Fitting a nanobody to a patch of greasy side chains and bare backbone

A protein surface that mixes hydrophobic side chains, acidic groups and glycine-rich backbone poses an awkward problem. Burying the greasy parts is favorable, but any polar group covered along with them loses its water and needs a new partner. The site here was such a patch on a DUF1330 domain-containing protein from an Acidimicrobiales bacterium, and the binder was a nanobody.

The target sequence: MSTHVLVRYEIIDESAYQRYLELAGPTLAPHGGSLVAKGTETHHFEGGDSLSNFALLEFPNPDAAKAWYASDSYAEAKNARNGAGMMTLSIVES

The starting nanobody: QVQLQESGGGLVQAGGSLRLSCAASGSDVSNKLMGWYRQAPGKQREFVAISPGDMTQYAGSVKGRFTISRDNAKNTVYLQMNSLEPEDTAVYYCNVKFNGELYWGQGTQVTVSA

All structures and rankings here were computed, and none was tested by experiment. Residues are numbered sequentially along each chain, without an antibody numbering scheme.

At the start, the nanobody's Leu33, Ile50, Met55 and Leu102 gathered around the target's Ile12 and Met86, while its Lys97 formed a salt bridge with the target's Glu10. Each trial applied one or more mutations to the parent, the best design up to that point.

The first trial combined K32I and L102P. Lys32, in CDR1, had grazed the target's Ser50, and Leu102, in CDR3, had rested on the target's Ile12. The variant ranked lower than the parent. It had no reliable predicted pose. Proline may have distorted CDR3, but the mutations were not tested separately.

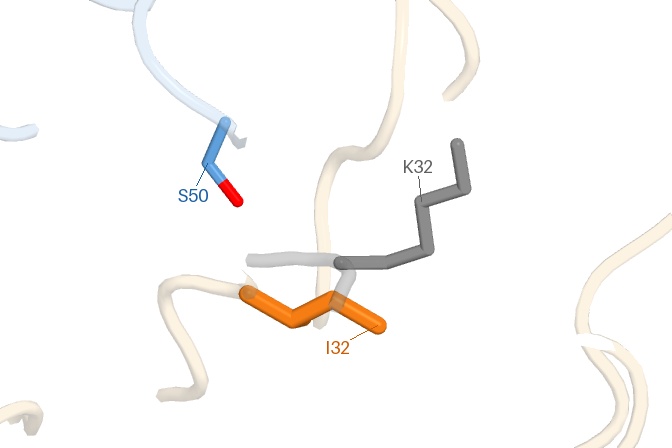
K32I near the target's Ser50, with the old side chain in gray, the new one in orange and target residues in blue. The close-ups each come from a single predicted structure, whose polar contacts are dashed; the text follows the consensus of the predictions, so the two can differ.

Q57L replaced a CDR2 glutamine that hydrogen-bonded to the backbone of the target's Gly85 and lay against Met86. This also ranked lower. No placement could be trusted, but leucine cannot make that side-chain hydrogen bond, which suggested that the amide mattered.

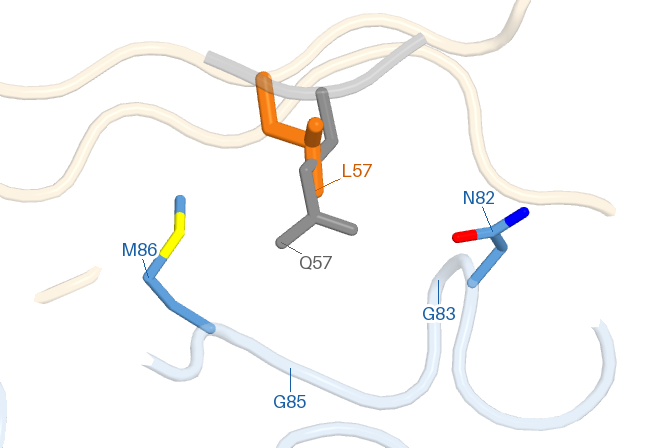
Q57L beside the target's Asn82, Gly83, Gly85 and Met86.

Next came P52L, at a CDR2 proline that only brushed the target's Ser50 and Met86. The design ranked much higher and became the parent. Leucine settled against the target's Ser50, Leu51 and Met86, probably filling hydrophobic space that proline could not reach. The binder's Asn31 and Tyr58 gained backbone hydrogen bonds to the target's Ser50 and Asn82, respectively, while its Tyr37 lost contact with Ile12 and Gly83.

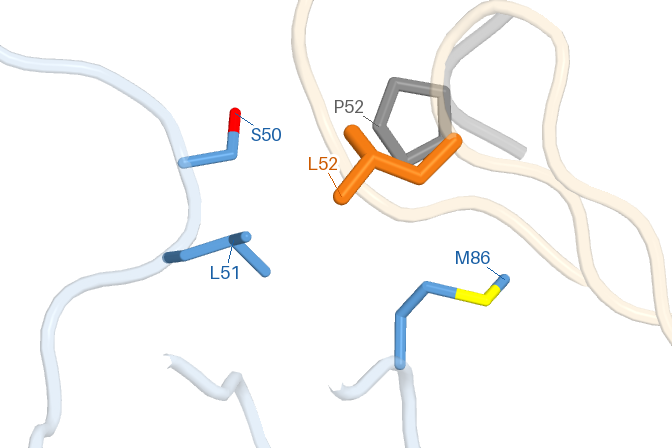
P52L with the target's Ser50, Leu51 and Met86.

L33I, I50M and G100R were tried together. Leu33 had touched the target's Glu10, Ile12 and Met86, Ile50 had covered Ile12, Gly83, Gly85 and Met86, and Gly100 had no lasting contact. The trio ranked higher, and all were carried forward. Ile33 and Met50 kept the same partners, Arg100 skimmed the target's Thr40 and Glu41, and the binder's Lys97 now leaned on Ile12. A snugger hydrophobic fit or a positive charge near Glu41 could have helped, but neither was isolated.

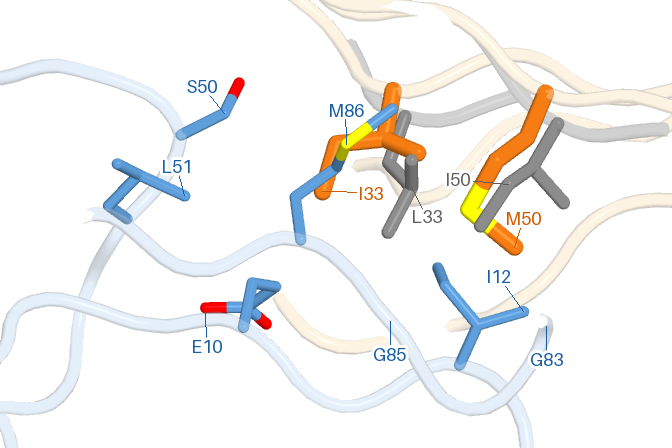
L33I and I50M among the target's Glu10, Ile12, Gly83, Gly85 and Met86.

M55F and A59Y altered CDR2, where Met55 lay on the target's Met86 and Thr88 and Ala59 just reached its Asn82. The pair ranked lower. Phe55 kept only a faint touch on Met86, and Tyr59 gained nothing over alanine, so the rings added bulk without adding packing.

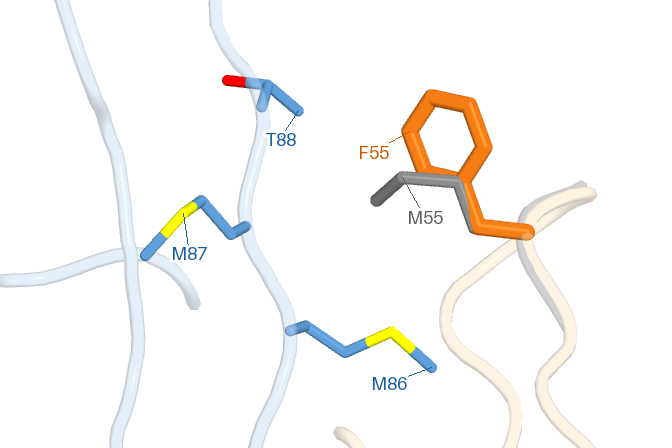
M55F near the target's Met86, Met87 and Thr88.

The next trial paired N31K with Q57L. Asn31, in CDR1, bonded through its backbone to the target's Ser50, and Gln57 by now bonded to the backbone of the target's Gly83 and Gly85. The result ranked below the parent. Lys31 kept the backbone bond, whereas Leu57 retained only packing on Met86. The lost polar contacts were the likelier cause, given the earlier result for Q57L alone.

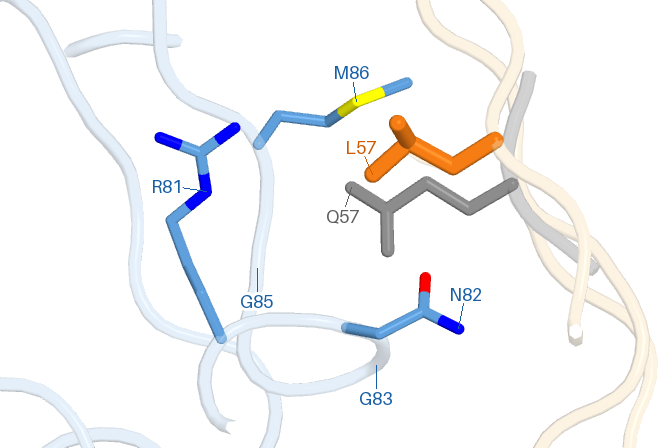
Q57L with the target's Arg81, Asn82, Gly83, Gly85 and Met86.

M55N put a small polar residue in place of the methionine lying on the target's Met86 and Thr88. The ranking hardly moved, and the parent was kept. Asn55 scarcely reached Met86, and the binder's Gln57 stopped packing there too. Met55's contacts therefore seemed dispensable, so their loss was a poor explanation for the drop with M55F and A59Y.

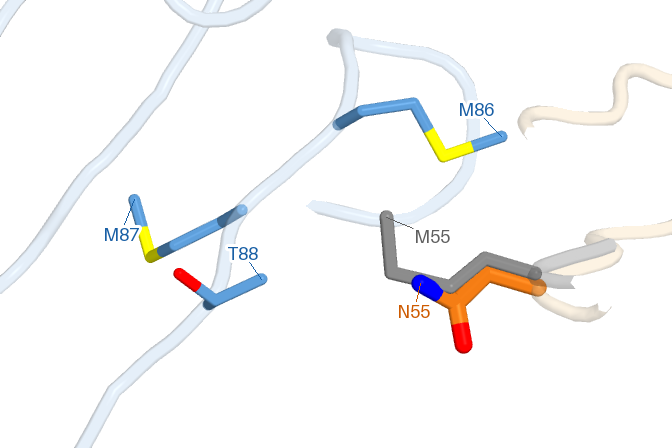
M55N near the target's Met86, Met87 and Thr88.

N31L and R100V changed the residue whose backbone bonded to the target's Ser50 and the arginine that skimmed its Thr40 and Glu41. This variant ranked lower. Leu31 preserved the bond, Val100 made no lasting contact, and the binder's Lys97 lost its packing on Glu10. Removing a positive charge near acidic residues may have hurt, as may placing greasy side chains in exposed spots.

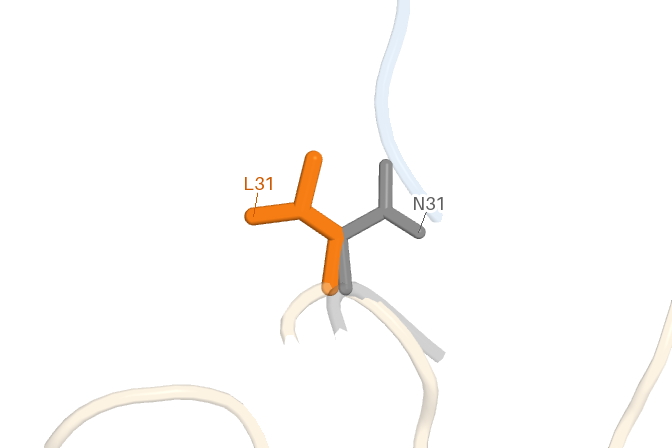
N31L, with no target residue close enough to draw.

N31T came with Q57M, at the same Ser50-bonding asparagine and the glutamine that held the target's Gly83 and Gly85 backbone. Together they ranked lower. Thr31 kept its backbone bond, but Met57 merely rested on the target's Asn82. Methionine has roughly glutamine's reach without its amide, which again pointed to the missing hydrogen bonds.

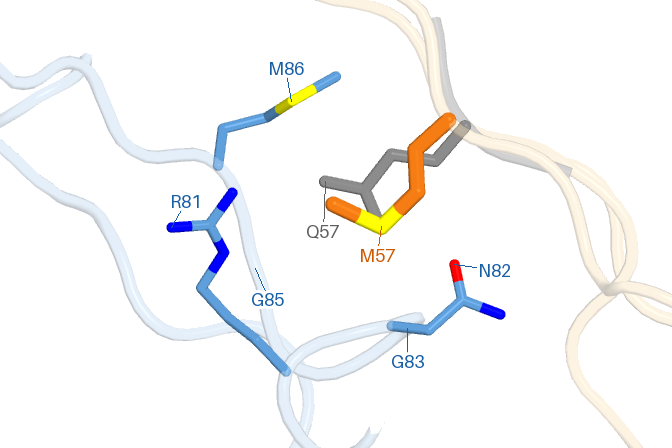
Q57M with the target's Arg81, Asn82, Gly83, Gly85 and Met86.

F98I changed a CDR3 residue with no persistent target contact. It ranked about level with the parent and was not kept. Isoleucine stayed clear of the target too, presumably leaving the interface undisturbed.

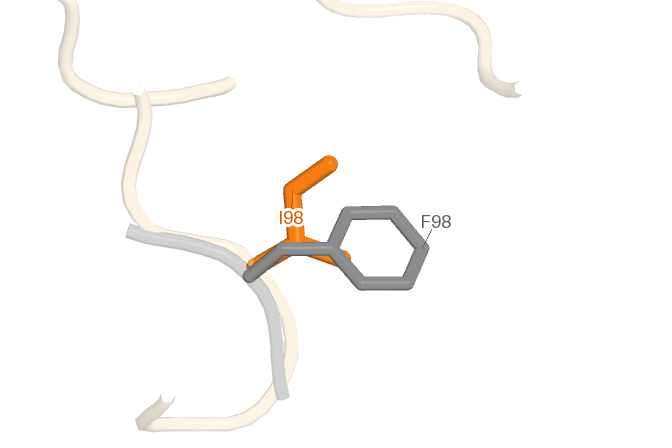
F98I, with no target residue near enough to show.

Y58F removed the hydroxyl from a CDR2 tyrosine whose backbone bonded to the target's Asn82. The ranking was essentially unchanged, and tyrosine stayed. Phe58 made the same bond, as expected of a main-chain contact.

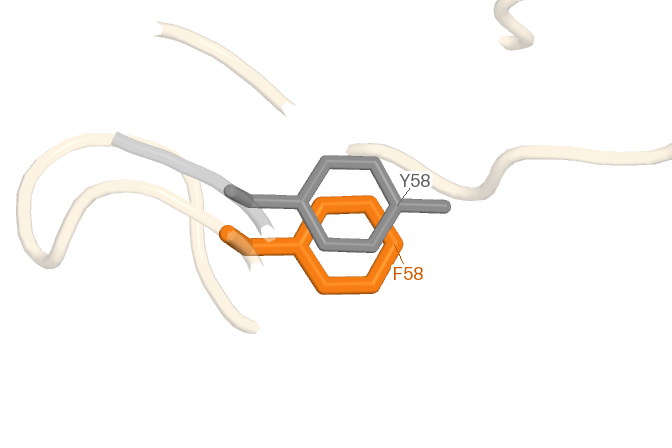
Y58F, with no target residue within drawing distance.

L102Y swapped the leucine on the target's Ile12 for a larger aromatic residue. The design ranked far lower. As in the trial containing L102P, no dependable pose emerged. This position may have had little tolerance for a different shape, though there was no structure reliable enough to show why.

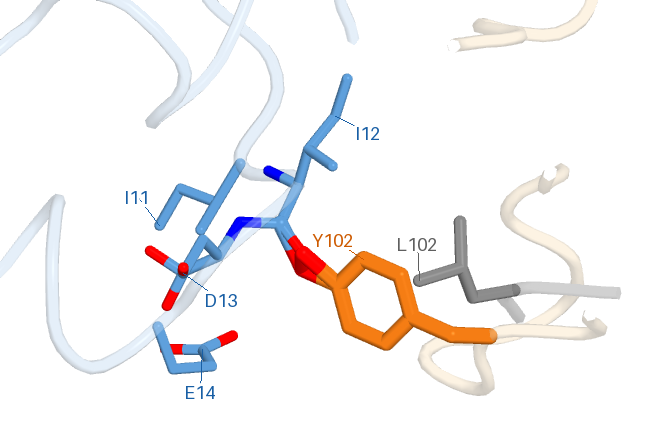
L102Y beside the target's Ile11, Ile12, Asp13 and Glu14.

K32R and L52F changed the lysine that grazed the target's Ser50 and the leucine against its Ser50, Leu51 and Met86. The pair ranked higher and formed the new parent. Arg32 lay against the target's Asp49 and hydrogen-bonded to its backbone, while Phe52 spanned Asp49, Leu51 and Met86. The binder's Asn31 now packed on Asp49, bonded to the backbone of Gly48 and paired main chain to main chain with Ser50. Closer engagement of this target loop probably explained the gain, though the credit could not be divided.

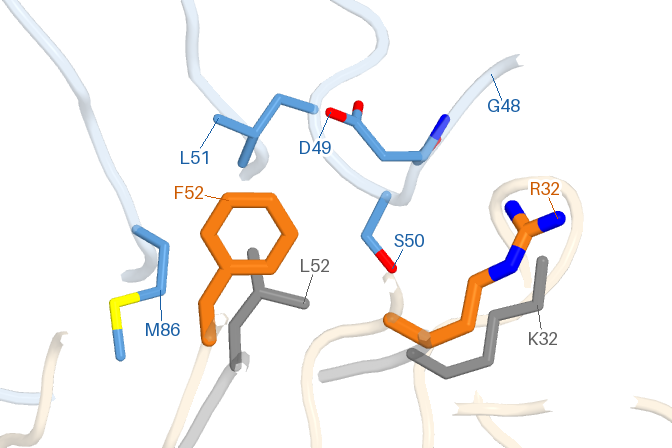
L52F and K32R with the target's Gly48, Asp49, Ser50, Leu51 and Met86.

M50Y and Q57M followed. Met50 covered the target's Ile12, Gly83, Gly85 and Met86, and Gln57 packed on Asn82 and Met86 while bonding to the Gly83 and Gly85 backbone. This combination ranked much lower. Tyr50 kept methionine's partners and added a bond to the Gly83 backbone, but Met57 offered only packing, and the binder's Lys97 came off Ile12. Tyrosine's bond apparently could not replace glutamine's, and its bulk may have added a cost.

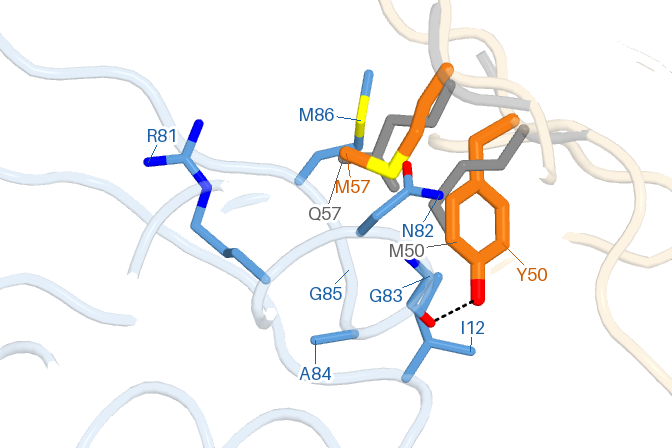
Q57M and M50Y with the target's Ile12, Asn82, Gly83, Gly85 and Met86.

Another trial joined N31Y, R32E and S51Y. Asn31 engaged the target's Gly48, Asp49 and Ser50, Arg32 held its Asp49, and the binder's Ser51 lightly touched Met86. The variant fell far lower in rank. Tyr31 and Glu32 bonded only to the target's Ser50, Tyr51 added nothing, and the binder's Ile33 and Lys97 lost backbone bonds to Ser50. The hold on Gly48 and Asp49 was gone, perhaps partly because glutamate repelled the aspartate.

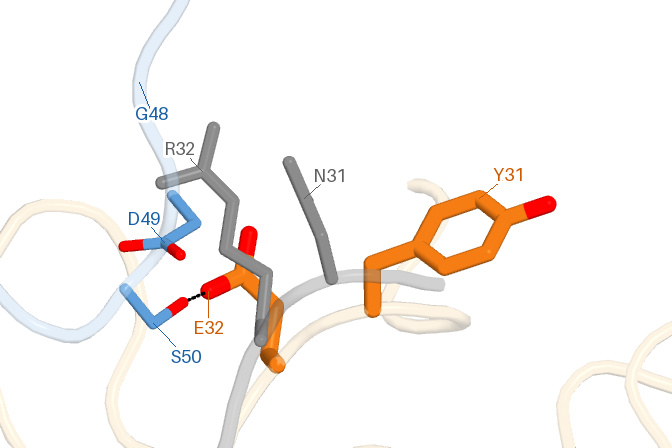
N31Y and R32E near the target's Gly48, Asp49 and Ser50.

N31D, I33G and F52L were then combined. Asn31 held the target's Gly48 to Ser50 stretch, Ile33 touched its Glu10, Ile12, Ser50 and Met86, and Phe52 covered its Asp49, Leu51 and Met86. The design ranked much lower. The pose shifted: Asp31 lost contact, Gly33 only just reached Ile12, Leu52 lay on Glu10, Ser50 and Met86, and the binder's Arg32 released Asp49. Leucine had served at position 52 before, so the gap at 33 and the new acid near Asp49 were stronger suspects.

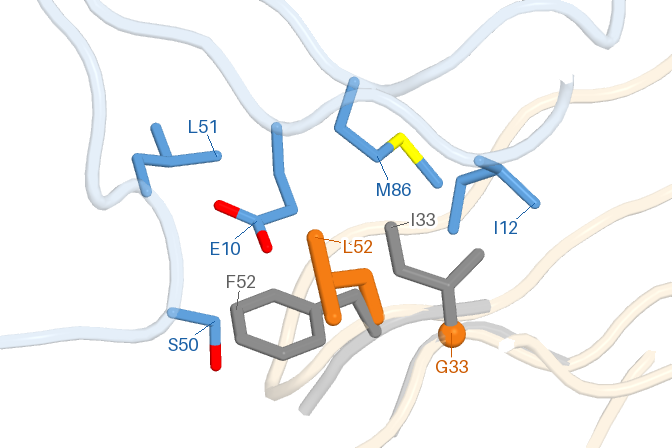
F52L and I33G with the target's Glu10, Ile12, Ser50, Leu51 and Met86, the old binder laid onto the new pose.

D54G removed a CDR2 side chain that made no sustained contact with the target. It ranked about the same, and the parent stood. Glycine made no contact either, suggesting that this position contributed little.

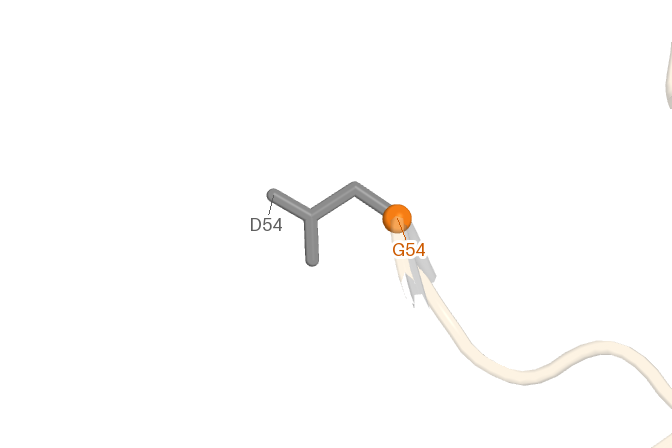
D54G, with no target residue close enough to appear.

N31Y, M50I and F52Q changed the asparagine on the target's Gly48 to Ser50 stretch, the methionine over its Ile12, Gly83, Gly85 and Met86, and the ring on its Asp49, Leu51 and Met86. This set ranked far below the parent. Tyr31 lost the bond to Gly48, Ile50 no longer reached Gly83, and Gln52 touched only Met86. The binder's Arg32 also let go of Asp49. A polar side chain probably suited the surface around the target's Leu51 poorly, although any of these mutations could have contributed.

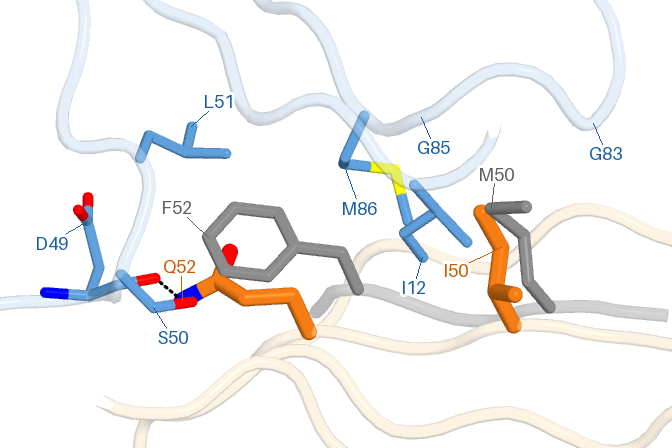
F52Q and M50I with the target's Ile12, Asp49, Leu51, Gly83, Gly85 and Met86.

Q57N shortened by one carbon the glutamine that bonded to the target's Gly83 and Gly85 backbone and packed on Asn82 and Met86. It ranked much lower. Asn57 kept the packing and the Gly85 bond but bonded to the backbone of Asn82 instead of Gly83. Across the interface, the binder's Asn31 lost Gly48 and Asp49. An amide alone was evidently not enough, and the shorter reach may have nudged the whole nanobody.

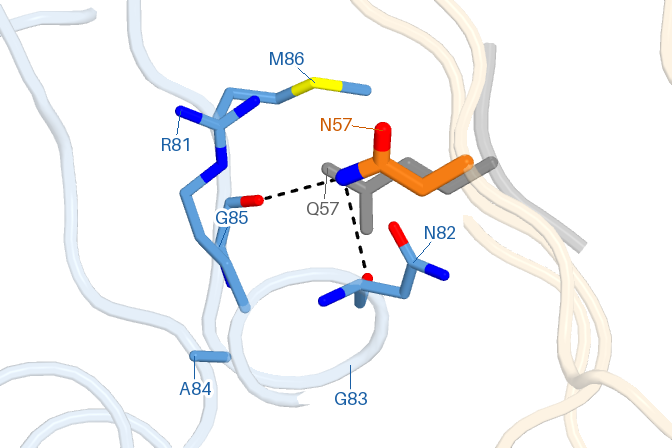
Q57N with the target's Asn82, Gly83, Ala84, Gly85 and Met86.

The best design overall carried K32R, L33I, I50M, P52F and G100R. It ranked far higher than the start, and its interface was predicted with confidence.

Its sequence: QVQLQESGGGLVQAGGSLRLSCAASGSDVSNRIMGWYRQAPGKQREFVAMSFGDMTQYAGSVKGRFTISRDNAKNTVYLQMNSLEPEDTAVYYCNVKFNRELYWGQGTQVTVSA

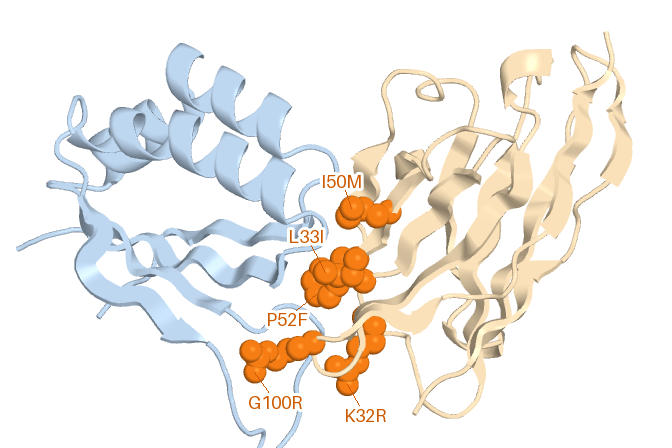
The final complex, with the target in pale blue, the binder in pale orange and side chains that differ from the start as orange spheres.

The predictions favored a hydrophobic center over the target's Ile12, Leu51 and Met86, supplied by the binder's Ile33, Met50 and a large nonpolar residue at 52, either leucine or phenylalanine. On one side they favored Gln57, with both the amide and the length to reach the target's Gly83 and Gly85 backbone. On the other they favored Asn31 and Arg32 along the target's Gly48 to Ser50 loop, though neither was tested alone. The binder's Lys97, never mutated, paired with the target's Glu10, and its Arg100 ended up against the target's Thr40 and Ser52.

Binder positions 54, 55, 58 and 98 each tolerated a substitution. The changes to avoid, by these predictions, were replacing Gln57 and putting tyrosine in place of Leu102. On weaker evidence from combined mutations, the same went for acidic residues at 31 or 32, glycine at 33, tyrosine at 50 and a polar side chain at 52.